# Side-chain replacements in a minibinder against a minor capsid protein

The target is the minor capsid protein from Eubacteriales.

Target sequence: MKYPKLVPERVCTTPCTVYRTDGLNRDGSKKRTVIFEGKCFHSEKARQKLSAEKQLITLSGEALFCGDIAPDSPIVDGAVEIGGREYKIYGSEKAKNPDGTVNYTRLELI

Starting binder sequence: SKEELLKKMLDYLIFVLKHFEKRFEDDPEKIKKLREKIRKIIEKLRERFESESEDELEQFFNKELEELFAEFL

Backbone model:
Amino acid sequence: MKYPKLVPERVCTTPCTVYRTDGLNRDGSKKRTVIFEGKCFHSEKARQKLSAEKQLITLSGEALFCGDIAPDSPIVDGAVEIGGREYKIYGSEKAKNPDGTVNYTRLELI
Amino acid sequence: SKEELLKKMLDYLIFVLKHFEKRFEDDPEKIKKLREKIRKIIEKLRERFESESEDELEQFFNKELEELFAEFL
Repeated sequence: MKYPKLVPERVCTTPCTVYRTDGLNRDGSKKRTVIFEGKCFHSEKARQKLSAEKQLITLSGEALFCGDIAPDSPIVDGAVEIGGREYKIYGSEKAKNPDGTVNYTRLELI
Repeated sequence: SKEELLKKMLDYLIFVLKHFEKRFEDDPEKIKKLREKIRKIIEKLRERFESESEDELEQFFNKELEELFAEFL
């Protein structure tokens, strides 16, 4: 059985670029690599979340992607650019099917 | 077999339920709506099981999951 896509490509209508931080330049600025260029489902519904340090964080929303946009590694430190605005990635999740394949990618945005 | 297909569909619905329960843990009303929707999908699958082919059941299942996701994005 093929598992249904919980984030179908047809709902991913918002153009975006996803960057991953790949260390530092010699001047101390962050090196960035584009890991995805395409479309996502962008939700601007703000949420409050308690961090591991017990601080209250306000997330601006989330970006959902059909499938796995970063099969090589988790997205630990990075940003998403949408409509000329840049959001810092607070957290990432690869939602997996029962067979371990990735159904969708979810990025929490600040 | 059709029985194996139904079992995989039920297993997947449980997996989806657990996934969204974690995602919406701070919204009990949304969890309540999700549980009811999943229950209705299971009920419809069982009602359709005897009369529909594997292909018909898969088409129904995919449509219901797409509608579920659209509601709970």

Every structure and every effect on binding described here is a computed prediction, not a measurement.

## The charged end of helix 1

Round 1. Would p.Lys22Arg in the binder be considered an affinity-maturing change?

Prediction: No, modelled affinity stays about flat. Lys22, on helix 1, has no steady partner, whereas arginine forms a salt bridge with target Glu93. An exposed ion pair may barely repay the cost of shedding water. The starting design remains the template, meaning the best design so far, from which each new variant is made.

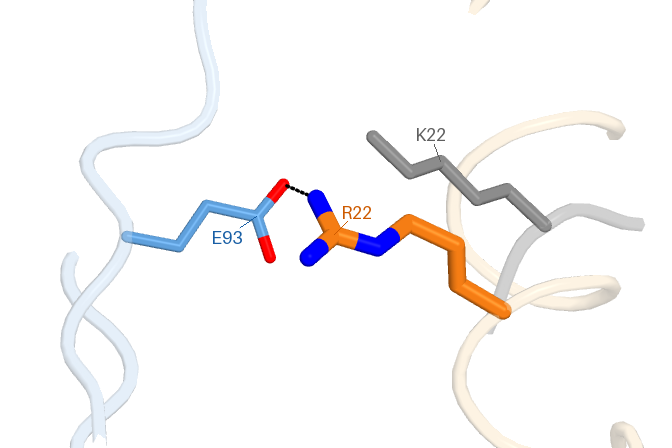
The p.Lys22Arg replacement beside target Glu93, with the old side chain in gray, the new one in orange and the target residue in blue. These views use one predicted model apiece and draw its polar contacts as dashes; the description keeps to bonds found in a majority of the models.

Round 2. Following p.Arg23Lys and p.Lys30Arg, how does the binder compare with the template?

Prediction: It is expected to bind worse. In the template, Arg23 forms a salt bridge with target Glu62 and rests against the like-charged Arg106, while binder Lys30, on helix 2, lies near target Lys45. The variant cannot be placed reliably. Both replacements preserve charge, so side-chain shape or hydrogen bonding probably matters, though neither can be blamed alone.

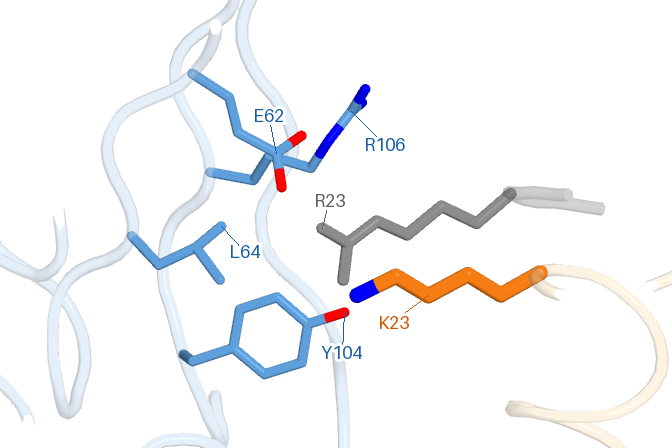
The p.Arg23Lys site with target Glu62, Leu64, Tyr104 and Arg106.

Round 3. If we make p.Met9Lys and p.Arg23Gln, do we lose affinity?

Prediction: Yes, computed affinity falls, and the binding position is uncertain. Glutamine lacks the charge to form a salt bridge with target Glu62, and lysine puts a charge where binder Met9 grazed target Met1. Either could contribute.

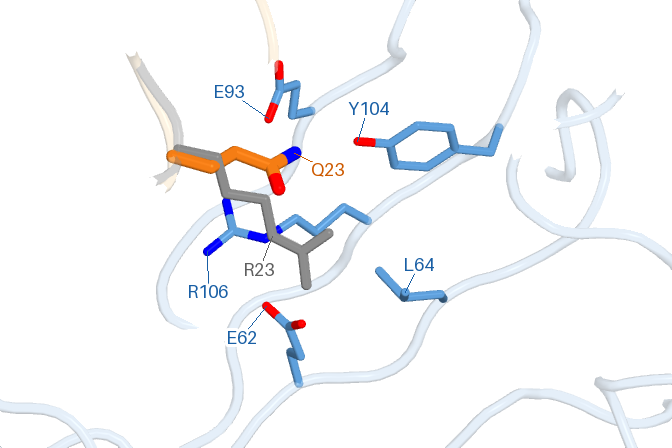
The p.Arg23Gln replacement, overlaid on the template's pose, with target Glu62, Tyr104 and Arg106.

## The nonpolar face along the target's N-terminal loop

Round 4. What verdict describes the binding consequence of p.Phe69Val?

Prediction: Improvement. The predicted gain is large, and Val69 enters the template. On helix 3, Phe69 lay against target Leu6 and Val7; valine meets Leu6 and Pro8. Helix 1 also gains contacts, with binder Met9, Asp11 and Phe15 reaching target Met1, Pro98 and Leu6, respectively. Removing a rigid ring plausibly lets both helices settle against the target.

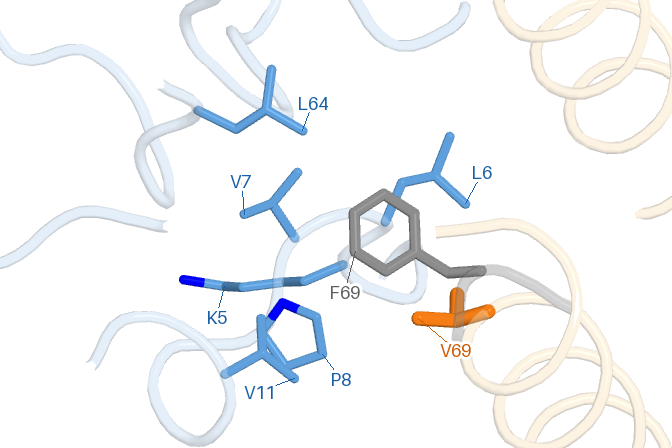
The p.Phe69Val site with target Leu6, Val7 and Pro8.

Round 5. Does p.Leu65Phe give a better, worse or equivalent binder?

Prediction: A worse binder in the model. Leu65, a turn from binder Val69, rests on target Pro4. Phenylalanine touches Leu6 as well, but binder Asp11 and Phe15 lose target Pro98 and Asn103, respectively. Extra bulk on helix 3 may lift helix 1 away.

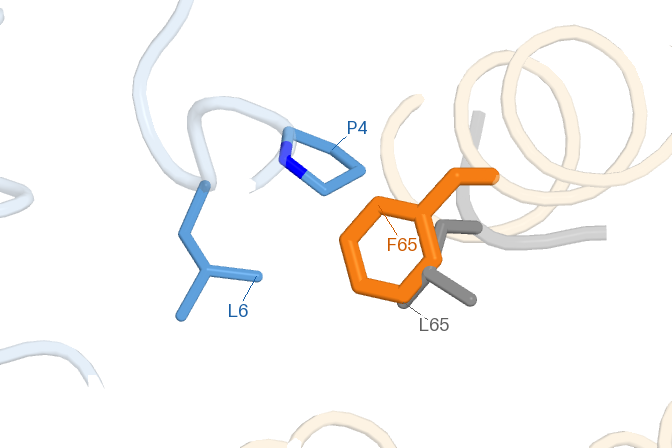
The p.Leu65Phe site with target Pro4 and Leu6.

Round 6. Would p.Leu5Arg with p.Glu25Gly mature affinity?

Prediction: No, the pair sharply erodes predicted affinity. Binder Leu5 covered target Met1, and Glu25, in the loop after helix 1, paired with target Arg47. Neither new residue finds a lasting partner, and the helix 1 contacts gained in round 4 disappear. The effects of the lost packing and the lost salt bridge cannot be separated.

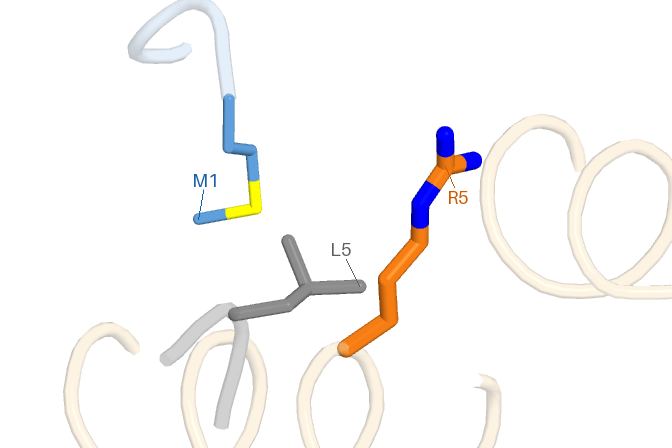
The p.Leu5Arg site with target Met1.

Round 7. After p.Val69Thr, how does binding compare with the template's?

Prediction: It is computed to be worse. Threonine resembles valine in shape, stays against target Leu6 and adds a hydrogen bond to its backbone. However, binder Asp11 loses target Pro98, and binder Phe15 loses target Leu6 and Asn103. The new bond probably fails to pay for putting a hydroxyl in nonpolar surroundings.

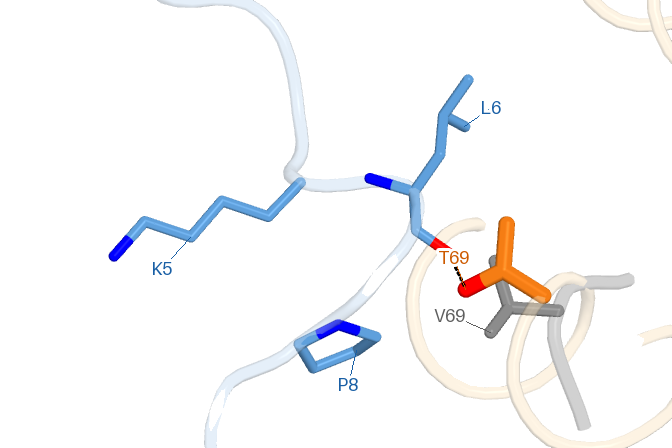
The p.Val69Thr site with target Lys5, Leu6 and Pro8.

Round 8. If we make p.Phe20Tyr, do we lose affinity?

Prediction: No, modelled affinity is roughly kept, and the template stays unchanged. Either ring at this helix 1 position only brushes target Leu6, so the hydroxyl may have little to disturb. Some helix 1 contacts with target Pro98 and Asn103 vanish without evident cost, a warning against blaming those losses alone in earlier rounds.

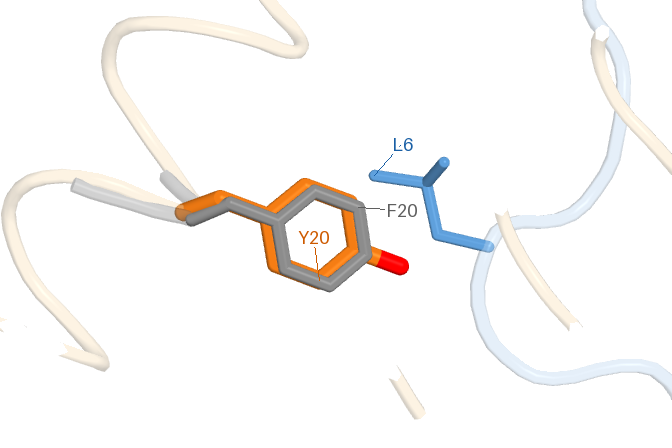
The p.Phe20Tyr site with target Leu6.

## Where helices 1 and 3 meet the target

Round 9. What do p.Phe15Lys and p.Asn62Gln together do to binding?

Prediction: Improvement. With this predicted gain, both join the template. Binder Phe15 touched target Leu6, Lys96, Pro98 and Asn103; lysine retains Lys96 and Pro98, presumably through its hydrocarbon stem. On helix 3, Asn62 scarcely reached target Pro4, while the longer glutamine lies against target Lys2. Either replacement, or both, could supply the benefit.

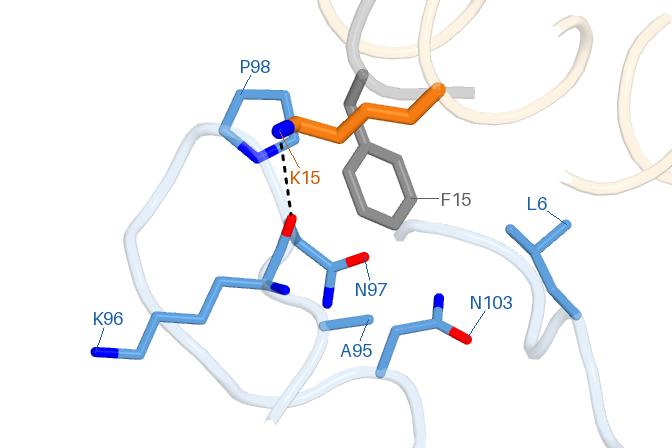
The p.Phe15Lys site with target Leu6, Lys96, Pro98 and Asn103.

Round 10. Is the p.Arg23Glu variant a better, worse or equivalent binder?

Prediction: A far worse binder by computation, with no dependable placement on the target. In this template Arg23 only skims target Leu6, Val7 and Phe41, which hardly explains so large a drop. Its earlier partner, target Glu62, suggests a cause: glutamate may be repelled where arginine was attracted.

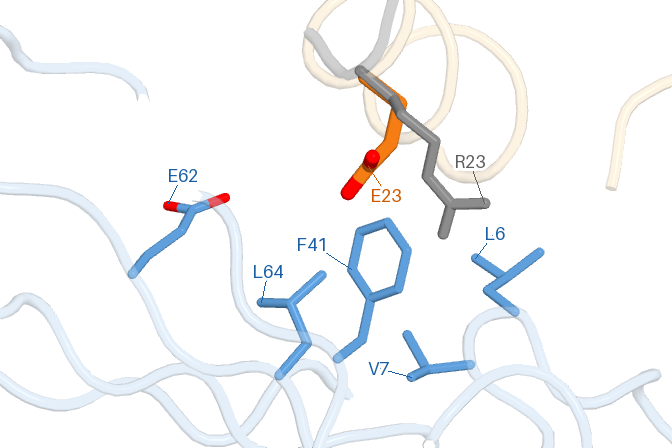
The p.Arg23Glu replacement, overlaid on the template's pose, with target Leu6, Val7, Phe41 and Glu62.

Round 11. Would p.Glu58Leu with p.Val69Arg count as affinity maturation?

Prediction: No, expected affinity erodes severely. These helix 3 positions contacted target Met1 and Leu6, respectively, and the variant has no trustworthy pose. A charge beside Leu6 is a plausible liability, given the threonine result, but the replacement of binder Glu58 may also contribute.

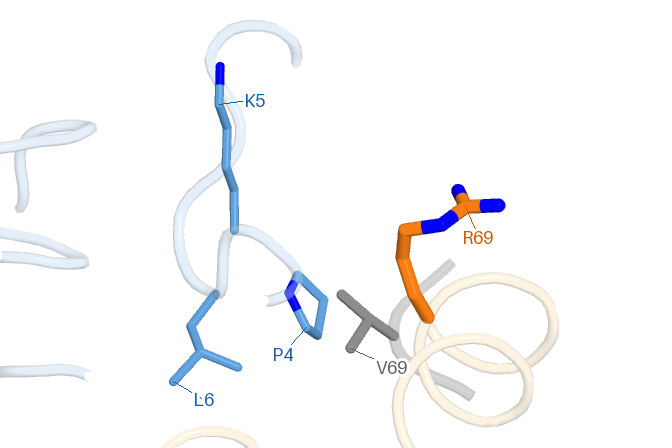
The p.Val69Arg site with target Pro4, Lys5 and Leu6.

Round 12. Following p.Phe61Trp, how does the binder compare with the template?

Prediction: It is expected to bind far worse. Phe61, on helix 3, sits against target Met1, and tryptophan reaches Tyr3 too. Binder Tyr12 gains a hydrogen bond to target Asn103, while binder Asp11 loses target Pro98. These contacts do not account for the decline; the larger ring may simply fit poorly.

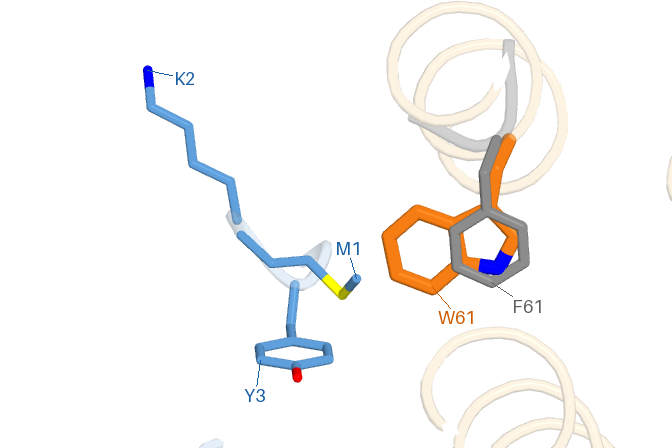
The p.Phe61Trp site with target Met1, Lys2 and Tyr3.

Round 13. Does making p.Val69Met cost affinity?

Prediction: No, we gain predicted affinity, and Met69 enters the template. Valine by now contacts only target Leu6, whereas methionine spans Leu6 and Pro8. Among other adjustments, binder Leu65 reaches target Leu6 and binder Arg23 hydrogen-bonds to target Tyr104, although binder Tyr12 loses its bond to the target's Pro4 backbone. Methionine seems to offer nonpolar reach without the rigid bulk of phenylalanine.

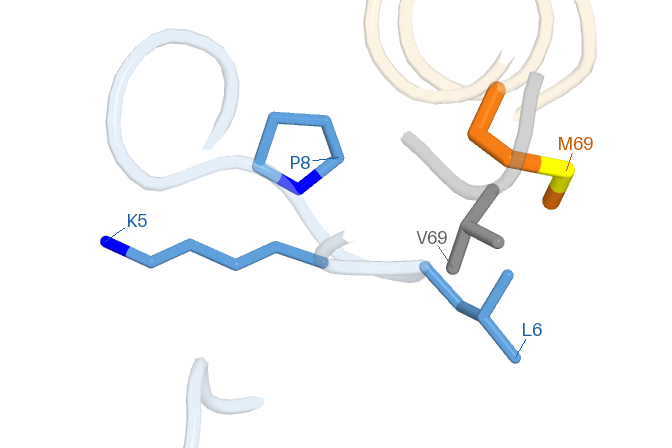
The p.Val69Met site with target Lys5, Leu6 and Pro8, with the previous binder overlaid on the new pose.

Round 14. What verdict describes the binding consequence of p.Phe24Trp?

Prediction: None. Computed binding is about level, so the template keeps Phe24. At the end of helix 1, this residue makes only glancing contact with target Arg47, and tryptophan finds no steady partner. The position appears peripheral.

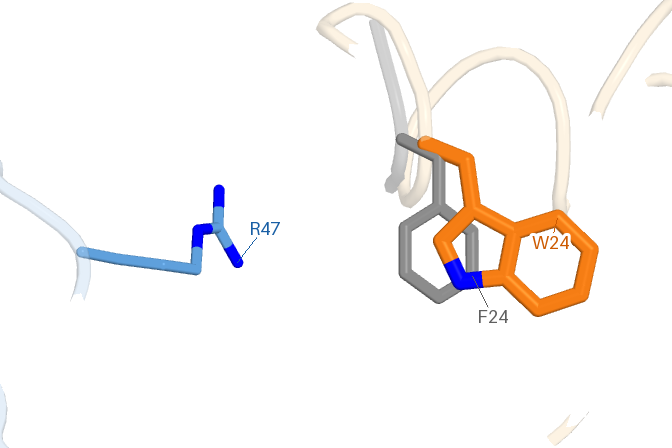
The p.Phe24Trp site with target Arg47.

## Helix 3, from target Met1 to Val11

Round 15. Does p.Phe61Met give a better, worse or equivalent binder?

Prediction: An equivalent one in the model, so Phe61 stays. Both side chains lie against target Met1 and Pro4. Binder Met9 takes over from Leu5 on target Met1, and binder Gln62 loses a hydrogen bond to the target's Lys2 backbone. Position 61 appears to need a moderately large nonpolar group, which need not be aromatic.

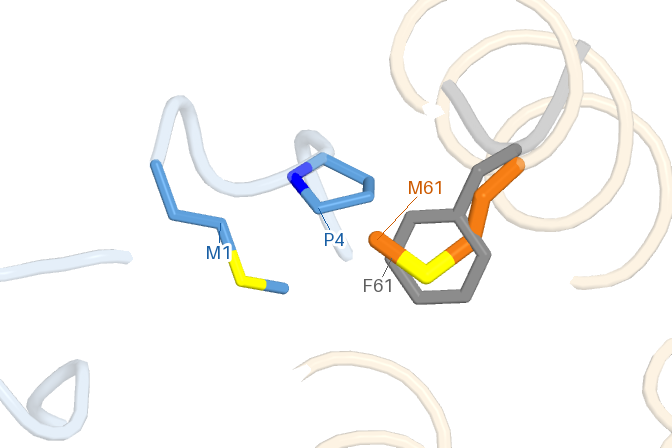
The p.Phe61Met site with target Met1 and Pro4.

Round 16. Would p.Ala70Val be an affinity-maturing change?

Prediction: No, predicted affinity stays about flat, and Ala70 is retained. Alanine lightly touches target Pro8, Arg10 and Val11, and valine sits more fully against them. Added packing at this edge apparently buys little.

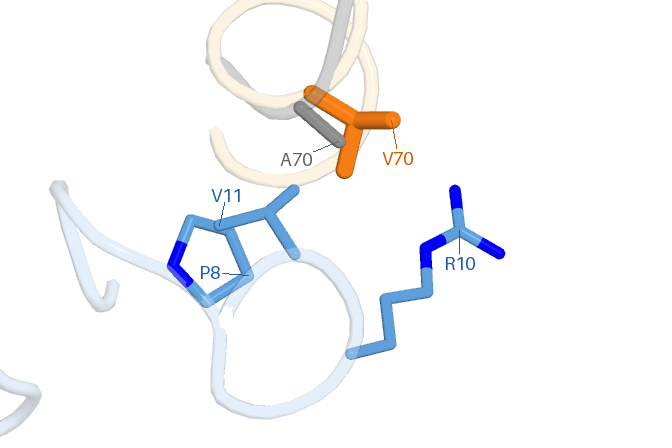
The p.Ala70Val site with target Pro8, Arg10 and Val11.

Round 17. After p.Ala70Glu, how does binding compare with the template's?

Prediction: It is modelled as much worse. Glutamate rests against target Arg10 and forms a salt bridge with it, so the contacts leave the decline unexplained. One possibility is that a carboxylate near the nonpolar target residues Pro8 and Val11 pays a desolvation cost that alanine and valine avoid.

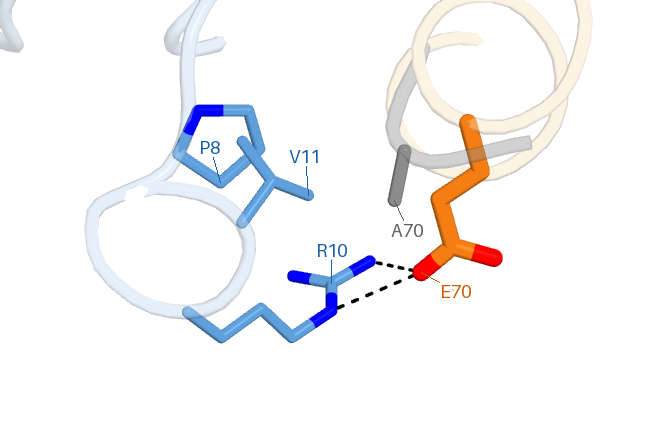
The p.Ala70Glu site with target Pro8, Arg10 and Val11.

Round 18. If we make p.Phe61Arg and p.Leu65Ala, do we lose affinity?

Prediction: Yes, computed affinity falls steeply. Binder position 61 trades packing against target Met1 and Pro4 for a hydrogen bond to the Lys2 backbone. At position 65, alanine keeps target Pro4 but loses Leu6. Helix 1 also sheds contacts with target Met1 and Tyr104. Thinning the nonpolar face is the likely cause, though each replacement's share is unknown.

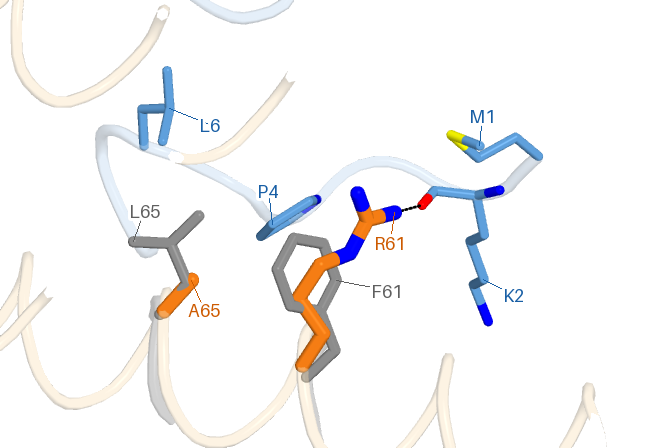
The p.Phe61Arg and p.Leu65Ala sites with target Met1, Lys2, Pro4 and Leu6.

## Helix 1 against the target's strands

Round 19. What does p.Lys22Arg do to binding in the current template?

Prediction: Improvement. The predicted gain brings Arg22 into the template. Lysine had no steady contact; arginine forms a salt bridge with target Glu62, despite the nearby positive charges of target Arg47 and Arg106. The pose shifts: binder Arg23 gives up target Glu62 and Tyr104, while binder Lys8 and Asp11 reach target Pro98. The same replacement paired with target Glu93 to no advantage in round 1, so its value seems to depend on the replacements adopted since.

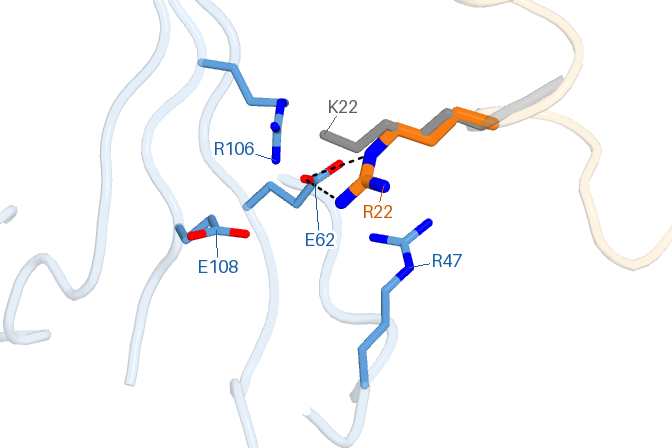
The p.Lys22Arg site with target Arg47, Glu62, Arg106 and Glu108, with the previous binder overlaid on the new pose.

## The whole interface

The best design is that of round 19, which carries p.Phe15Lys, p.Lys22Arg, p.Asn62Gln and p.Phe69Met and is predicted to bind far better than the start.

Final binder sequence: SKEELLKKMLDYLIKVLKHFERRFEDDPEKIKKLREKIRKIIEKLRERFESESEDELEQFFQKELEELMAEFL

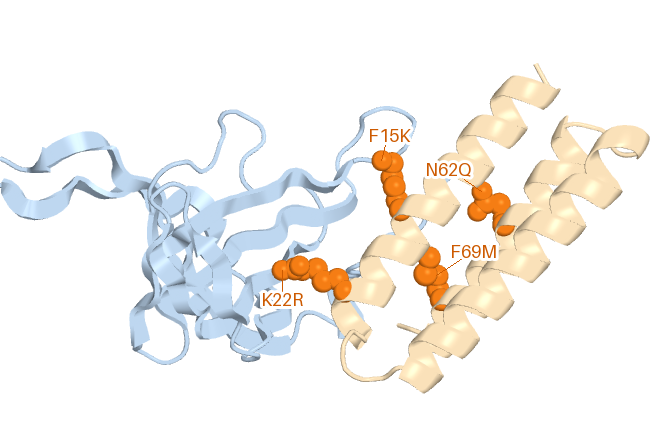
The final complex, with the target in pale blue, the binder in pale orange and the side chains that differ from the start as orange spheres.

The predictions favor a closely fitted nonpolar face along the target's N-terminal loop. Binder Leu5, Met9 and Phe61 gather around target Met1; binder Tyr12, Leu65 and Met69 cover target Pro4; and binder Val16, His19, Phe20 and Met69 meet target Leu6. Position 69 does best with methionine, then valine. Position 61 accepts phenylalanine or methionine, and position 65 prefers leucine to phenylalanine.

Around that face, the favored design has Lys15 against target Lys96 to Pro98 and Gln62 bonded to the target's Lys2 backbone, a combination tested only together. Binder Arg22 pairs with target Glu62, binder His19 and Arg23 bond to the target's Leu6 backbone, and the acidic binder loop at Glu25 and Asp26 complements target Lys45 and Arg47. Every variant that replaces Arg23 fares worse.

The predictions disfavor larger rings at binder positions 61 and 65, phenylalanine or a polar group at 69, and glutamate at 23 or 70. They tend to reward replacements that let both helices fit the target, and an extra hydrogen bond or salt bridge is no assurance of a gain.